# Fitting a minibinder to an Enterobacter fimbrial protein

The starting design is a 67-residue minibinder, built from a strand and three helices, that lays its strand between strands of a fimbrial protein from Enterobacter.

Target sequence: MKRYQRGTLSLLLFLATAGVQASPDNVHFTGNLLGGICKMEMQNGVLDTVTFPDIAASDLMLRGHSARQPVRLRLYDCPPSVQKNGVRVTFHGTEVTGMRGFLAFDATSIASGVGIGLEMLNGVSVLVNDPVGATFPLADGNNDLMLNAWLQVIPGQDVLSGTFTATSTVIFDYL

Starting binder: DSAMKLHIFGVLDLNTIEAALKKNPKLQKKFQKLFKKFQKTKDPKEQKKIFEEMMKVVKEALKEAQQ

Co-folded model of the target and the binder:
Amino acid sequence: MKRYQRGTLSLLLFLATAGVQASPDNVHFTGNLLGGICKMEMQNGVLDTVTFPDIAASDLMLRGHSARQPVRLRLYDCPPSVQKNGVRVTFHGTEVTGMRGFLAFDATSIASGVGIGLEMLNGVSVLVNDPVGATFPLADGNNDLMLNAWLQVIPGQDVLSGTFTATSTVIFDYL
Amino acid sequence: DSAMKLHIFGVLDLNTIEAALKKNPKLQKKFQKLFKKFQKTKDPKEQKKIFEEMMKVVKEALKEAQQ
């Protein structure tokens, strides 16, 4: 088990002598995770950050949605074995209640009345928590998997001013 | 933990937030320092922590502006 899944009842956090079981599989199979798939450009588990420019809440309500912001997922050193069929990317997180496939703001956000949509560059929607996701071809060298994110007004809600954050878990499935 | 993340940040009505901050110079200075730090930080995990601190300052400023 990963270290974050262990121990619901551990009382000894700092003077811990041995009590953690390391899985021998972690030592024996690390190469397999790298050898058959692309390498990913990320820092501390984060593939990309997207910052929306300021937008007036009244303008967002009038238009119903924001302009698109690019999302760039970078892959490199893709072996020929994965290039034949490409990769499916799925996004996971908390959905807006009543707006299927839209990512909710984190609970610490001050702004409200808005969800986050994802789409391919051709405008085809990419629903959060949906196994269809977005499929991309892969080529030699660097592969920039491009999507758009936007802010979508939630029907029947006022848009309230403030700061916001959101997080999605991104999963890659080589086809 | 091998979870791969996308982080999203933003602001709606920055002018309203700035107006509320102007009413409390201590909060305004704190926000400005955090914003500069946010812009300089390249580590996405640290960027999120700094932005969350900025959000706390904004929340306090908006509460005071309603009084």
């Amino acid at each position: 088990m990963k270290r974050y899944q262990r121990g619901t009842l551990s009382l000894l956090l700092f003077l811990a002598t041995a009590g953690v079981q390391a899985s021998p599989d972690n030592v024996h199979f690390t190469g397999n995770l790298l050898g058959g798939i692309c390498k990913m450009e990320m820092q501390n588990g984060v593939l990309d950050t997207v910052t929306f420019p300021d937008i007036a809440a009244s303008d967002l309500m009038l238009r119903g949605h924001s302009a698109r912001q690019p999302v760039r997922l970078r892959l490199y050193d893709c072996p020929p074995s994965v290039q034949k069929n490409g990769v499916r990317v799925t996004f996971h997180g908390t959905e807006v209640t009543g707006m299927r496939g839209f990512l909710a703001f984190d609970a610490t956000s001050i702004a409200s009345g808005v969800g986050i949509g994802l789409e391919m560059l051709n405008g085809v929607s990419v629903l959060v928590n949906d196994p269809v996701g977005a499929t991309f071809p892969l080529a030699d060298g660097n592969n920039d998997l491009m999507l758009n994110a936007w802010l979508q007004v939630i029907p029947g809600q006022d848009v309230l001013s403030g700061t916001f954050t959101a997080t999605s878990t991104v999963i890659f499935d080589y086809l | 933990d091998s979870a791969m993340k996308l982080h999203i940040f933003g602001v709606l009505d920055l002018n309203t937030i700035e107006a509320a901050l102007k009413k409390n110079p201590k909060l305004q200075k704190k926000f400005q320092k955090l914003f500069k730090k946010f812009q300089k930080t390249k580590d996405p995990k640290e960027q999120k922590k700094i932005f969350e601190e900025m959000m706390k300052v904004v929340k306090e400023a908006l509460k005071e502006a309603q009084q």

The binder's strand, M4 to L12, forms backbone hydrogen bonds with target G45 to F52 on one side and G162 to V170 on the other. Binder D13 and L14 follow it, near target D54, while the third helix lies across target T108, I110, T163 and T165.

Every structure and outcome here is a computer model's estimate, not a laboratory measurement. Substitutions are always in the binder, and each design is compared with the template, the best design so far.

## Design 1: D13E, P44D, L62W

What happens when the loop aspartate lengthens and both ends of the third helix change?

Prediction: The design binds far more weakly, with no reliable placement. In the template, D13 hydrogen-bonds to target S161 and the A57 backbone, P44 touches target V46, and L62 meets target I110. Glutamate may overreach those hydrogen-bond partners, but any of the substitutions could be responsible.

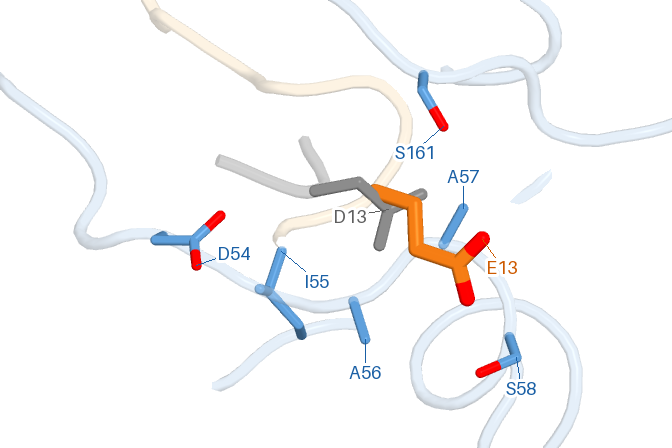
D13E, with the old side chain gray, the new one orange, and target residues including D54, A57 and S161 blue. In every panel, a dashed line is a polar contact in that particular model; a bond that most other predictions lack is treated as absent in the text.

## Design 2: V11N, I17L, L62V

How does a polar strand residue fare alongside two hydrophobic swaps in the helices?

Prediction: Binding is much weaker, and the model cannot settle on a pose. V11 only grazes the target near I55 and T163, while binder I17 rests on target G162 and L62 on target I110. Asparagine suits strands less well than valine, a possible cause.

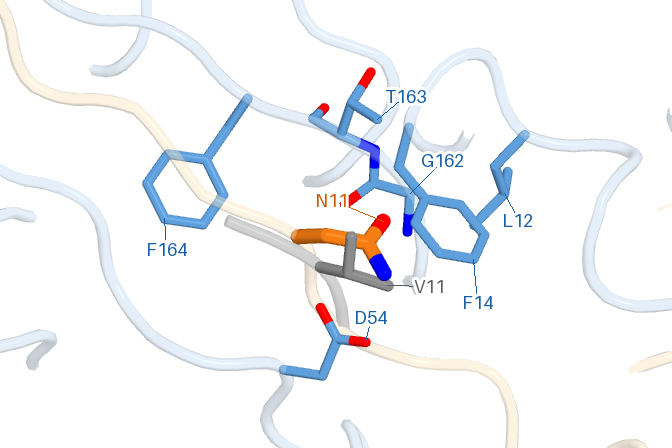
V11N near target D54, G162, T163 and F164.

## Design 3: L14M

Does methionine at the start of the first helix make a difference?

Prediction: It binds more tightly and becomes the template. Like leucine, M14 lies against target D54 and hydrogen-bonds to it through the backbone. Elsewhere, binder L6 loses target V71 and binder D43 loses its bond to target N44, so the contacts do not explain the gain.

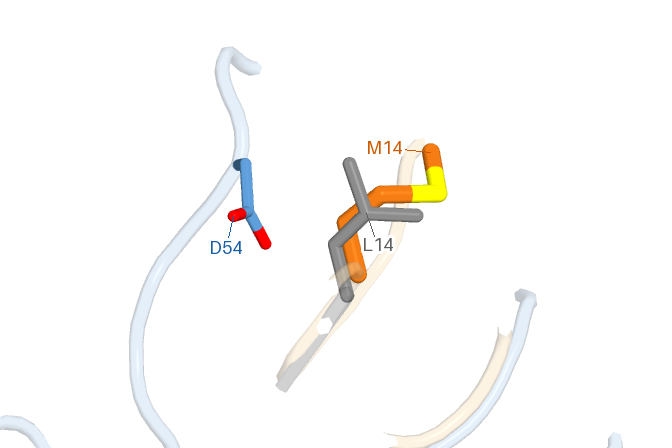
L14M beside target D54.

## Design 4: M4V

What does a shorter, branched side chain do at the strand's beginning?

Prediction: Binding is about the same, and the template stays. V4 keeps target M40 and L47 and the backbone bond to V170, but gives up methionine's side-chain contacts with target V170 and F172. This hydrophobic patch seems to tolerate a smaller occupant.

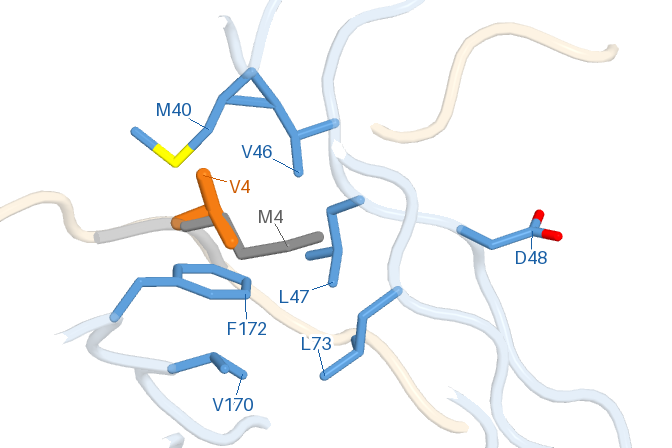
M4V among target M40, L47, V170 and F172.

## Design 5: L6G, I17Q, F38M

What follows from a glycine in the strand and changes to the first two helices?

Prediction: The design binds far more weakly and has no dependable pose. L6 sits against target D48 and pairs with target S168; glycine removes its side chain and probably loosens the strand. I17, on target G162, may also matter, whereas F38 scarcely reaches target T51.

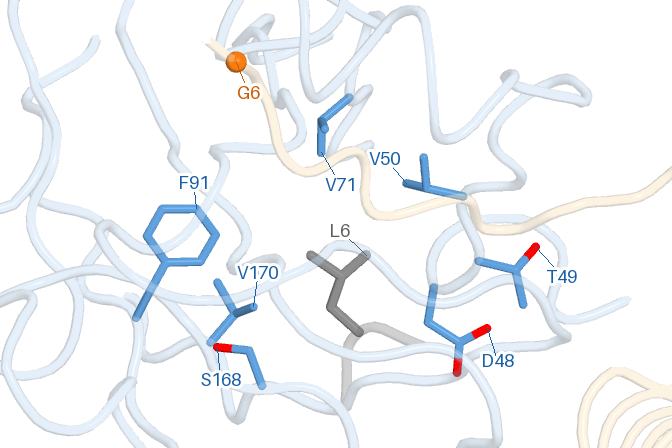
L6G amid target D48, V71, F91 and S168.

## Design 6: V11Q

How does glutamine alone behave late in the strand?

Prediction: Much weaker binding results, with the placement uncertain. V11 mainly contributes backbone pairing with target I55, so lost side-chain contacts hardly explain this. A hydrophobic residue branched near the backbone may hold the strand in shape better than flexible, polar glutamine.

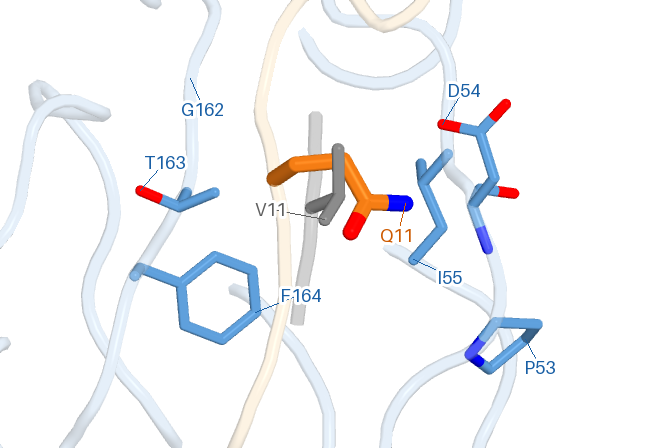
V11Q near target D54, I55 and T163.

## Design 7: G10A, V11I, Q47E

What if two strand neighbors each gain a methyl group and the third helix gains an acid?

Prediction: This binds far more weakly, without a convincing pose. G10 pairs with target F164, where even alanine might crowd the backbone. Binder V11 pairs with target I55 and binder Q47 hydrogen-bonds to target T49, so glycine's role is not isolated.

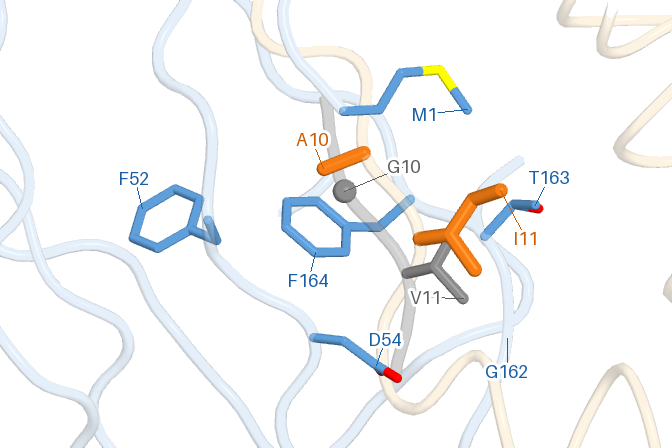
G10A and V11I near target F52, D54 and F164.

## Design 8: F9L, V11Y, P44R

What comes of moving the strand's aromatic ring and putting arginine in the third helix?

Prediction: Binding weakens greatly, and no trustworthy pose emerges. In the template, F9 covers target T49 and T165, and P44 touches target G45, D48 and T49. Both contacts are at risk, and tyrosine lacks the branching that position 11 may prefer.

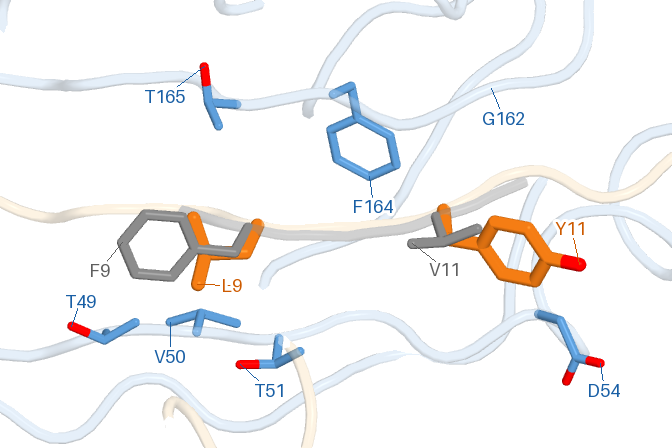
F9L and V11Y with target T49, D54, F164 and T165.

## Design 9: S2N, M4V, K5S

How does the binder respond to three substitutions near its N-terminus?

Prediction: It binds more weakly. N2 hydrogen-bonds to the target F172 backbone but loses serine's contact with target M40, and V4 again leaves F172. S5 pairs with target G45 and L47 but lacks lysine's hydrogen bond to target T169. Since M4V alone is neutral, suspicion falls on the other two or the combination.

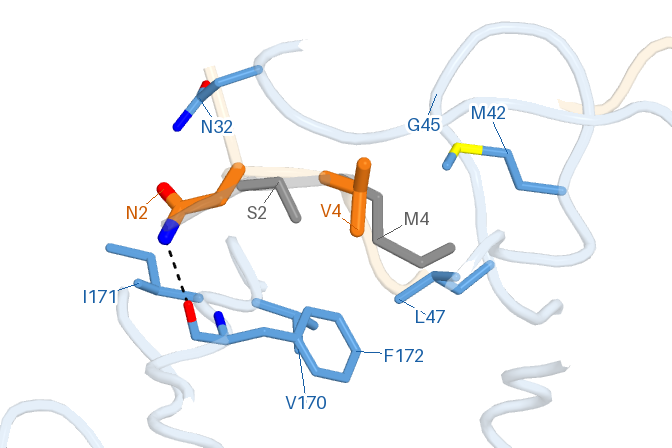
S2N and M4V near target M42, L47, V170 and F172.

## Design 10: M4I, V11I, L62F

What do two strand isoleucines and a phenylalanine late in the third helix bring?

Prediction: The design binds more tightly, and all three substitutions enter the template. I4 trades target L47 for V46 while keeping M40, V170 and F172. I11 retains its backbone pairing and adds target T163. F62 lies against target I110 and G162, where leucine only brushed I110. Fuller hydrophobic coverage plausibly helps, though credit cannot be divided. V11I's presence here also makes G10A or Q47E the likelier problem in design 7.

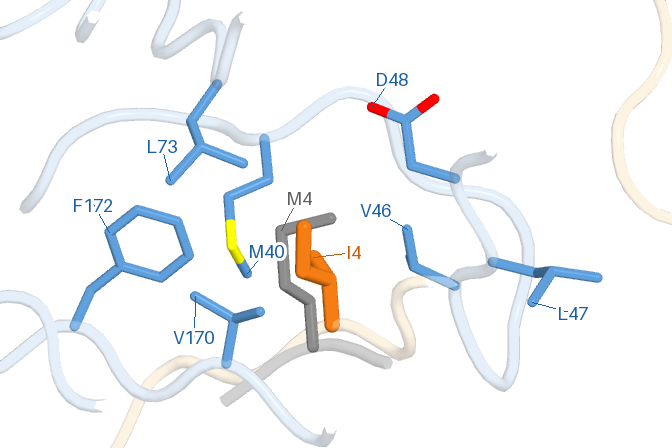
M4I among target M40, V46, V170 and F172.

## Design 11: D1S, D13Q, V58L

What happens when two aspartates become neutral and a third-helix valine grows?

Prediction: Far weaker binding follows, with no secure placement. D1S removes a charge close to target D173, which should be harmless. More likely, glutamine disturbs D13's bonds to target A57 and S161, or leucine fits poorly where V58 meets target I110 and T163.

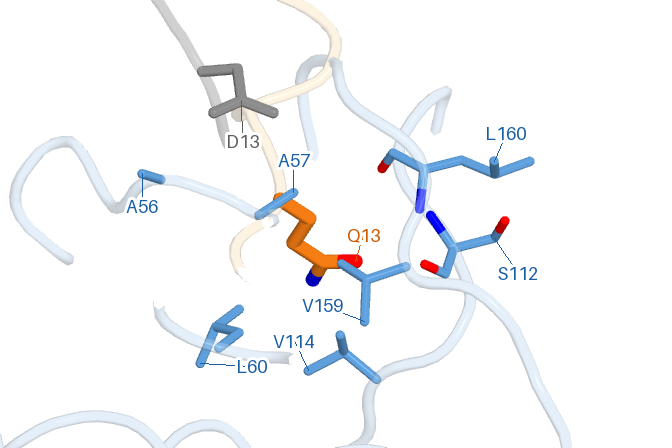
D13Q near target A56, A57 and L160.

## Design 12: I4F, I8E, L12Q

How does the strand fare with an aromatic, an acid and an amide replacing aliphatic residues?

Prediction: It binds much more weakly and cannot be placed reliably. I8 nestles against target F52, I116 and A166, and L12 against target L60, A111 and F164. Burying polar groups in such greasy surroundings is probably costly. Phenylalanine could also crowd I4's site by target M40 and F172.

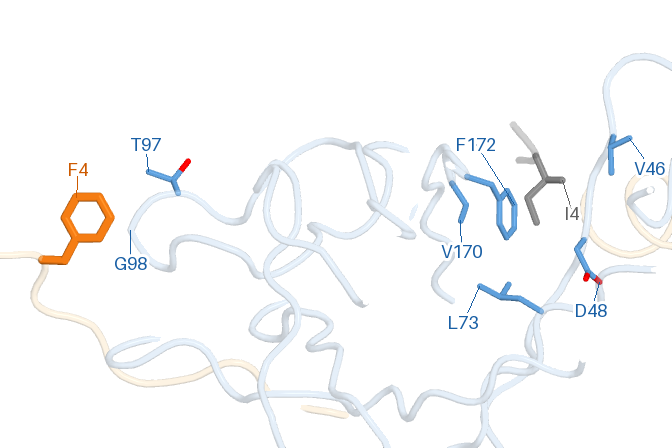
I4F near target V46, V170 and F172.

## Design 13: G10K, D13E, K59R

What is the effect of a strand lysine, a longer loop acid and a third-helix arginine?

Prediction: The design binds far more weakly, its pose unresolved. Lysine adds bulk and charge where G10 pairs with target F164, and D13E again alters the loop beside target A57. K59R, next to target I110, is chemically milder, but its effect cannot be separated.

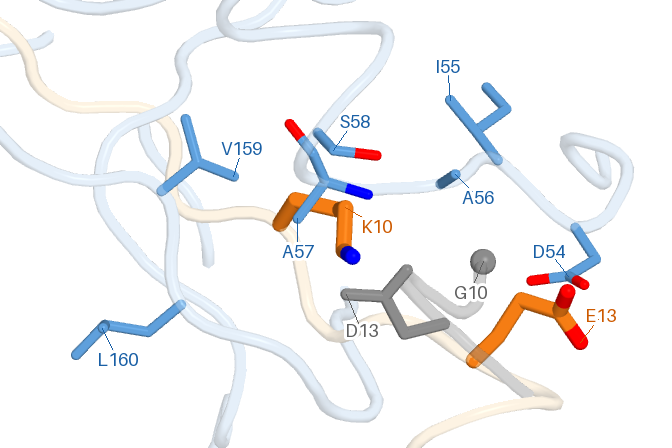
G10K and D13E with target D54, I55, A56 and A57.

## Design 14: H7A, F9M, F62R

What if two rings in the strand and one in the third helix are replaced?

Prediction: Binding is much weaker, although a pose remains. A7 loses histidine's contacts with target L47 and T167, including the T167 hydrogen bond. M9 exchanges target T165 for T51. R62 keeps target I110 and bonds to the S161 backbone but leaves G162. Positions 7 and 9 keep their backbone pairing, suggesting that pairing alone is insufficient.

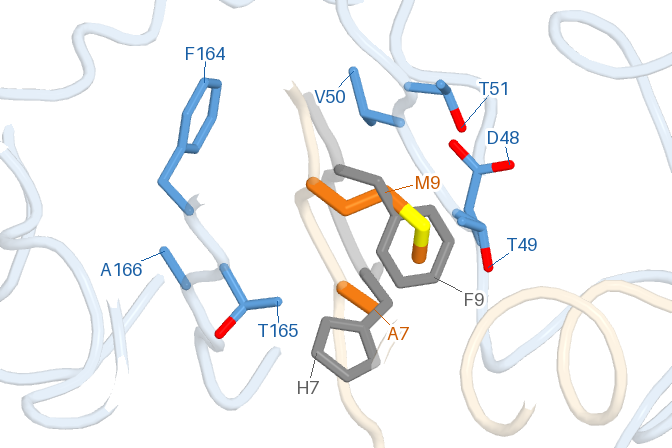
H7A and F9M near target D48, T49, T51 and T165.

## Design 15: K5M, I8A, D13E

How do an uncharged position 5, a smaller position 8 and a longer position 13 combine?

Prediction: They bind far more weakly, again with a pose to inspect. M5 touches target V46 and T167 but cannot hydrogen-bond to T169. A8 no longer reaches target F52 or I116, probably leaving a cavity. E13 keeps its bond to the target A57 backbone but loses the one to S161. Each loss could contribute.

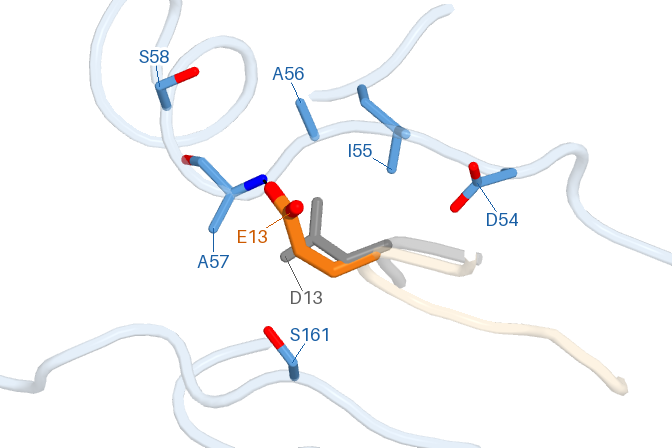
D13E beside target D54, A57 and S161.

## Design 16: S2N

What does asparagine near the N-terminus do by itself?

Prediction: Binding is essentially unchanged, so the template keeps serine. N2 retains target M40 and the backbone bond to target F172, losing only its packing against F172. This points toward K5S in design 9, although the templates differ.

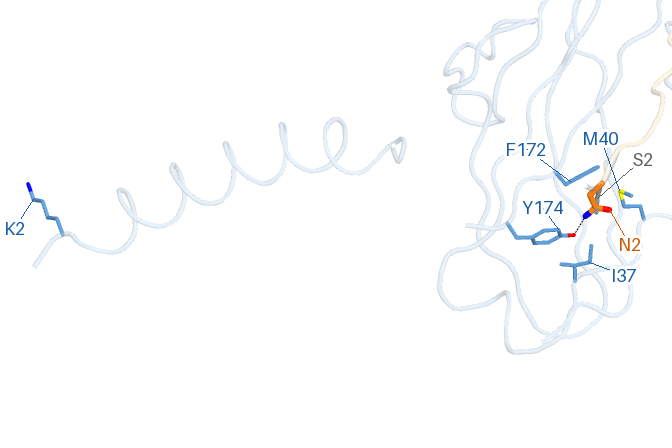
S2N near target M40 and F172.

## Design 17: D1S, H7Y, M55Q

What results from a neutral first residue, a strand tyrosine and a third-helix glutamine?

Prediction: The design binds more tightly and becomes the template. S1 removes the like-charge pairing with target D173. Y7 lies against target V46 and T167, giving up histidine's hydrogen bond. Where methionine only rested on target threonines, Q55 hydrogen-bonds to T108, T163 and the F164 backbone. An amide seems well matched to that hydroxyl-rich surface, though no substitution is isolated.

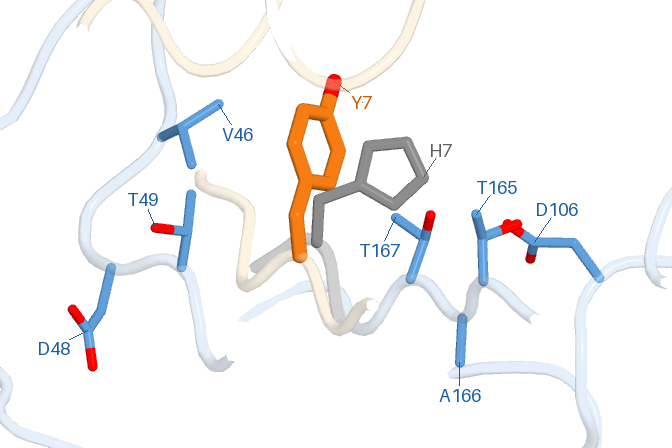
H7Y among target V46, D48 and T167.

## Design 18: L6T, G10V, D13K

How do two branched strand residues and a charge reversal in the loop fare?

Prediction: Binding is far weaker, with no credible pose. Threonine is smaller and more polar than L6, which reaches target V71 and F91. Valine adds bulk at G10, beside target F164, and lysine cannot accept hydrogen bonds as D13 does from target A57 and S161. Any of these could be responsible.

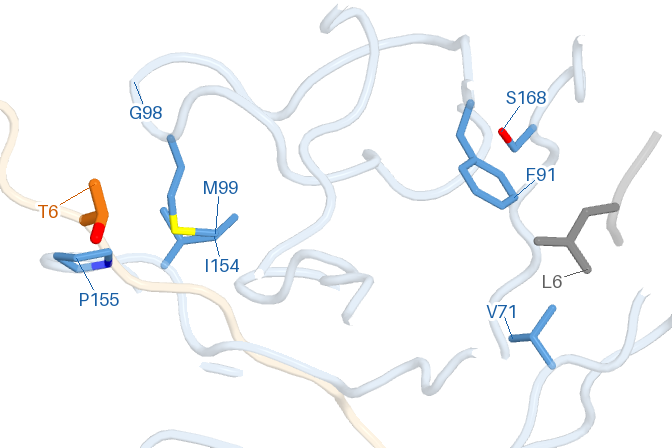
L6T near target V71, F91 and S168.

## What this target wants

Design 17 is the best overall, with a confidently modelled interface and far tighter predicted binding than the start. It carries D1S, M4I, H7Y, V11I, L14M, M55Q and L62F.

Final binder: SSAIKLYIFGILDMNTIEAALKKNPKLQKKFQKLFKKFQKTKDPKEQKKIFEEMQKVVKEAFKEAQQ

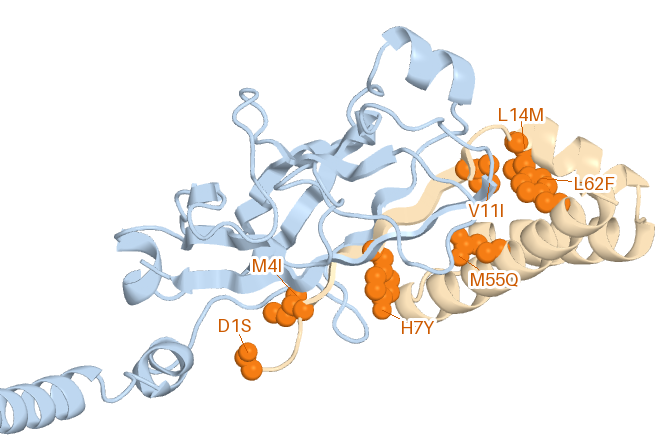
The final complex, with the target pale blue, the binder pale orange, and side chains that differ from the start as orange spheres.

The predictions favor a binder strand paired with the target along both edges, with hydrophobic residues at 4, 6, 8 and 12 filling sites around target M40, V71, F52 and L60, respectively. They favor rings at 7 and 9 over target T167 and T165, glycine at 10, and valine or isoleucine at 11. Binder K5 supplies a hydrogen bond to target T169, and binder D13 bonds to target A57 and S161.

Beyond the strand, the favored design has methionine at 14, glutamine at 55 against the target's threonines, phenylalanine at 62 against target I110, and no acid at position 1.

The predictions argue against glutamine at 11 and, less directly, against small or polar residues at 6, 8 and 12, any side chain at 10, and replacing D13. Only L14M and V11Q shift predicted binding as lone substitutions, so the other preferences remain inferences from combined changes.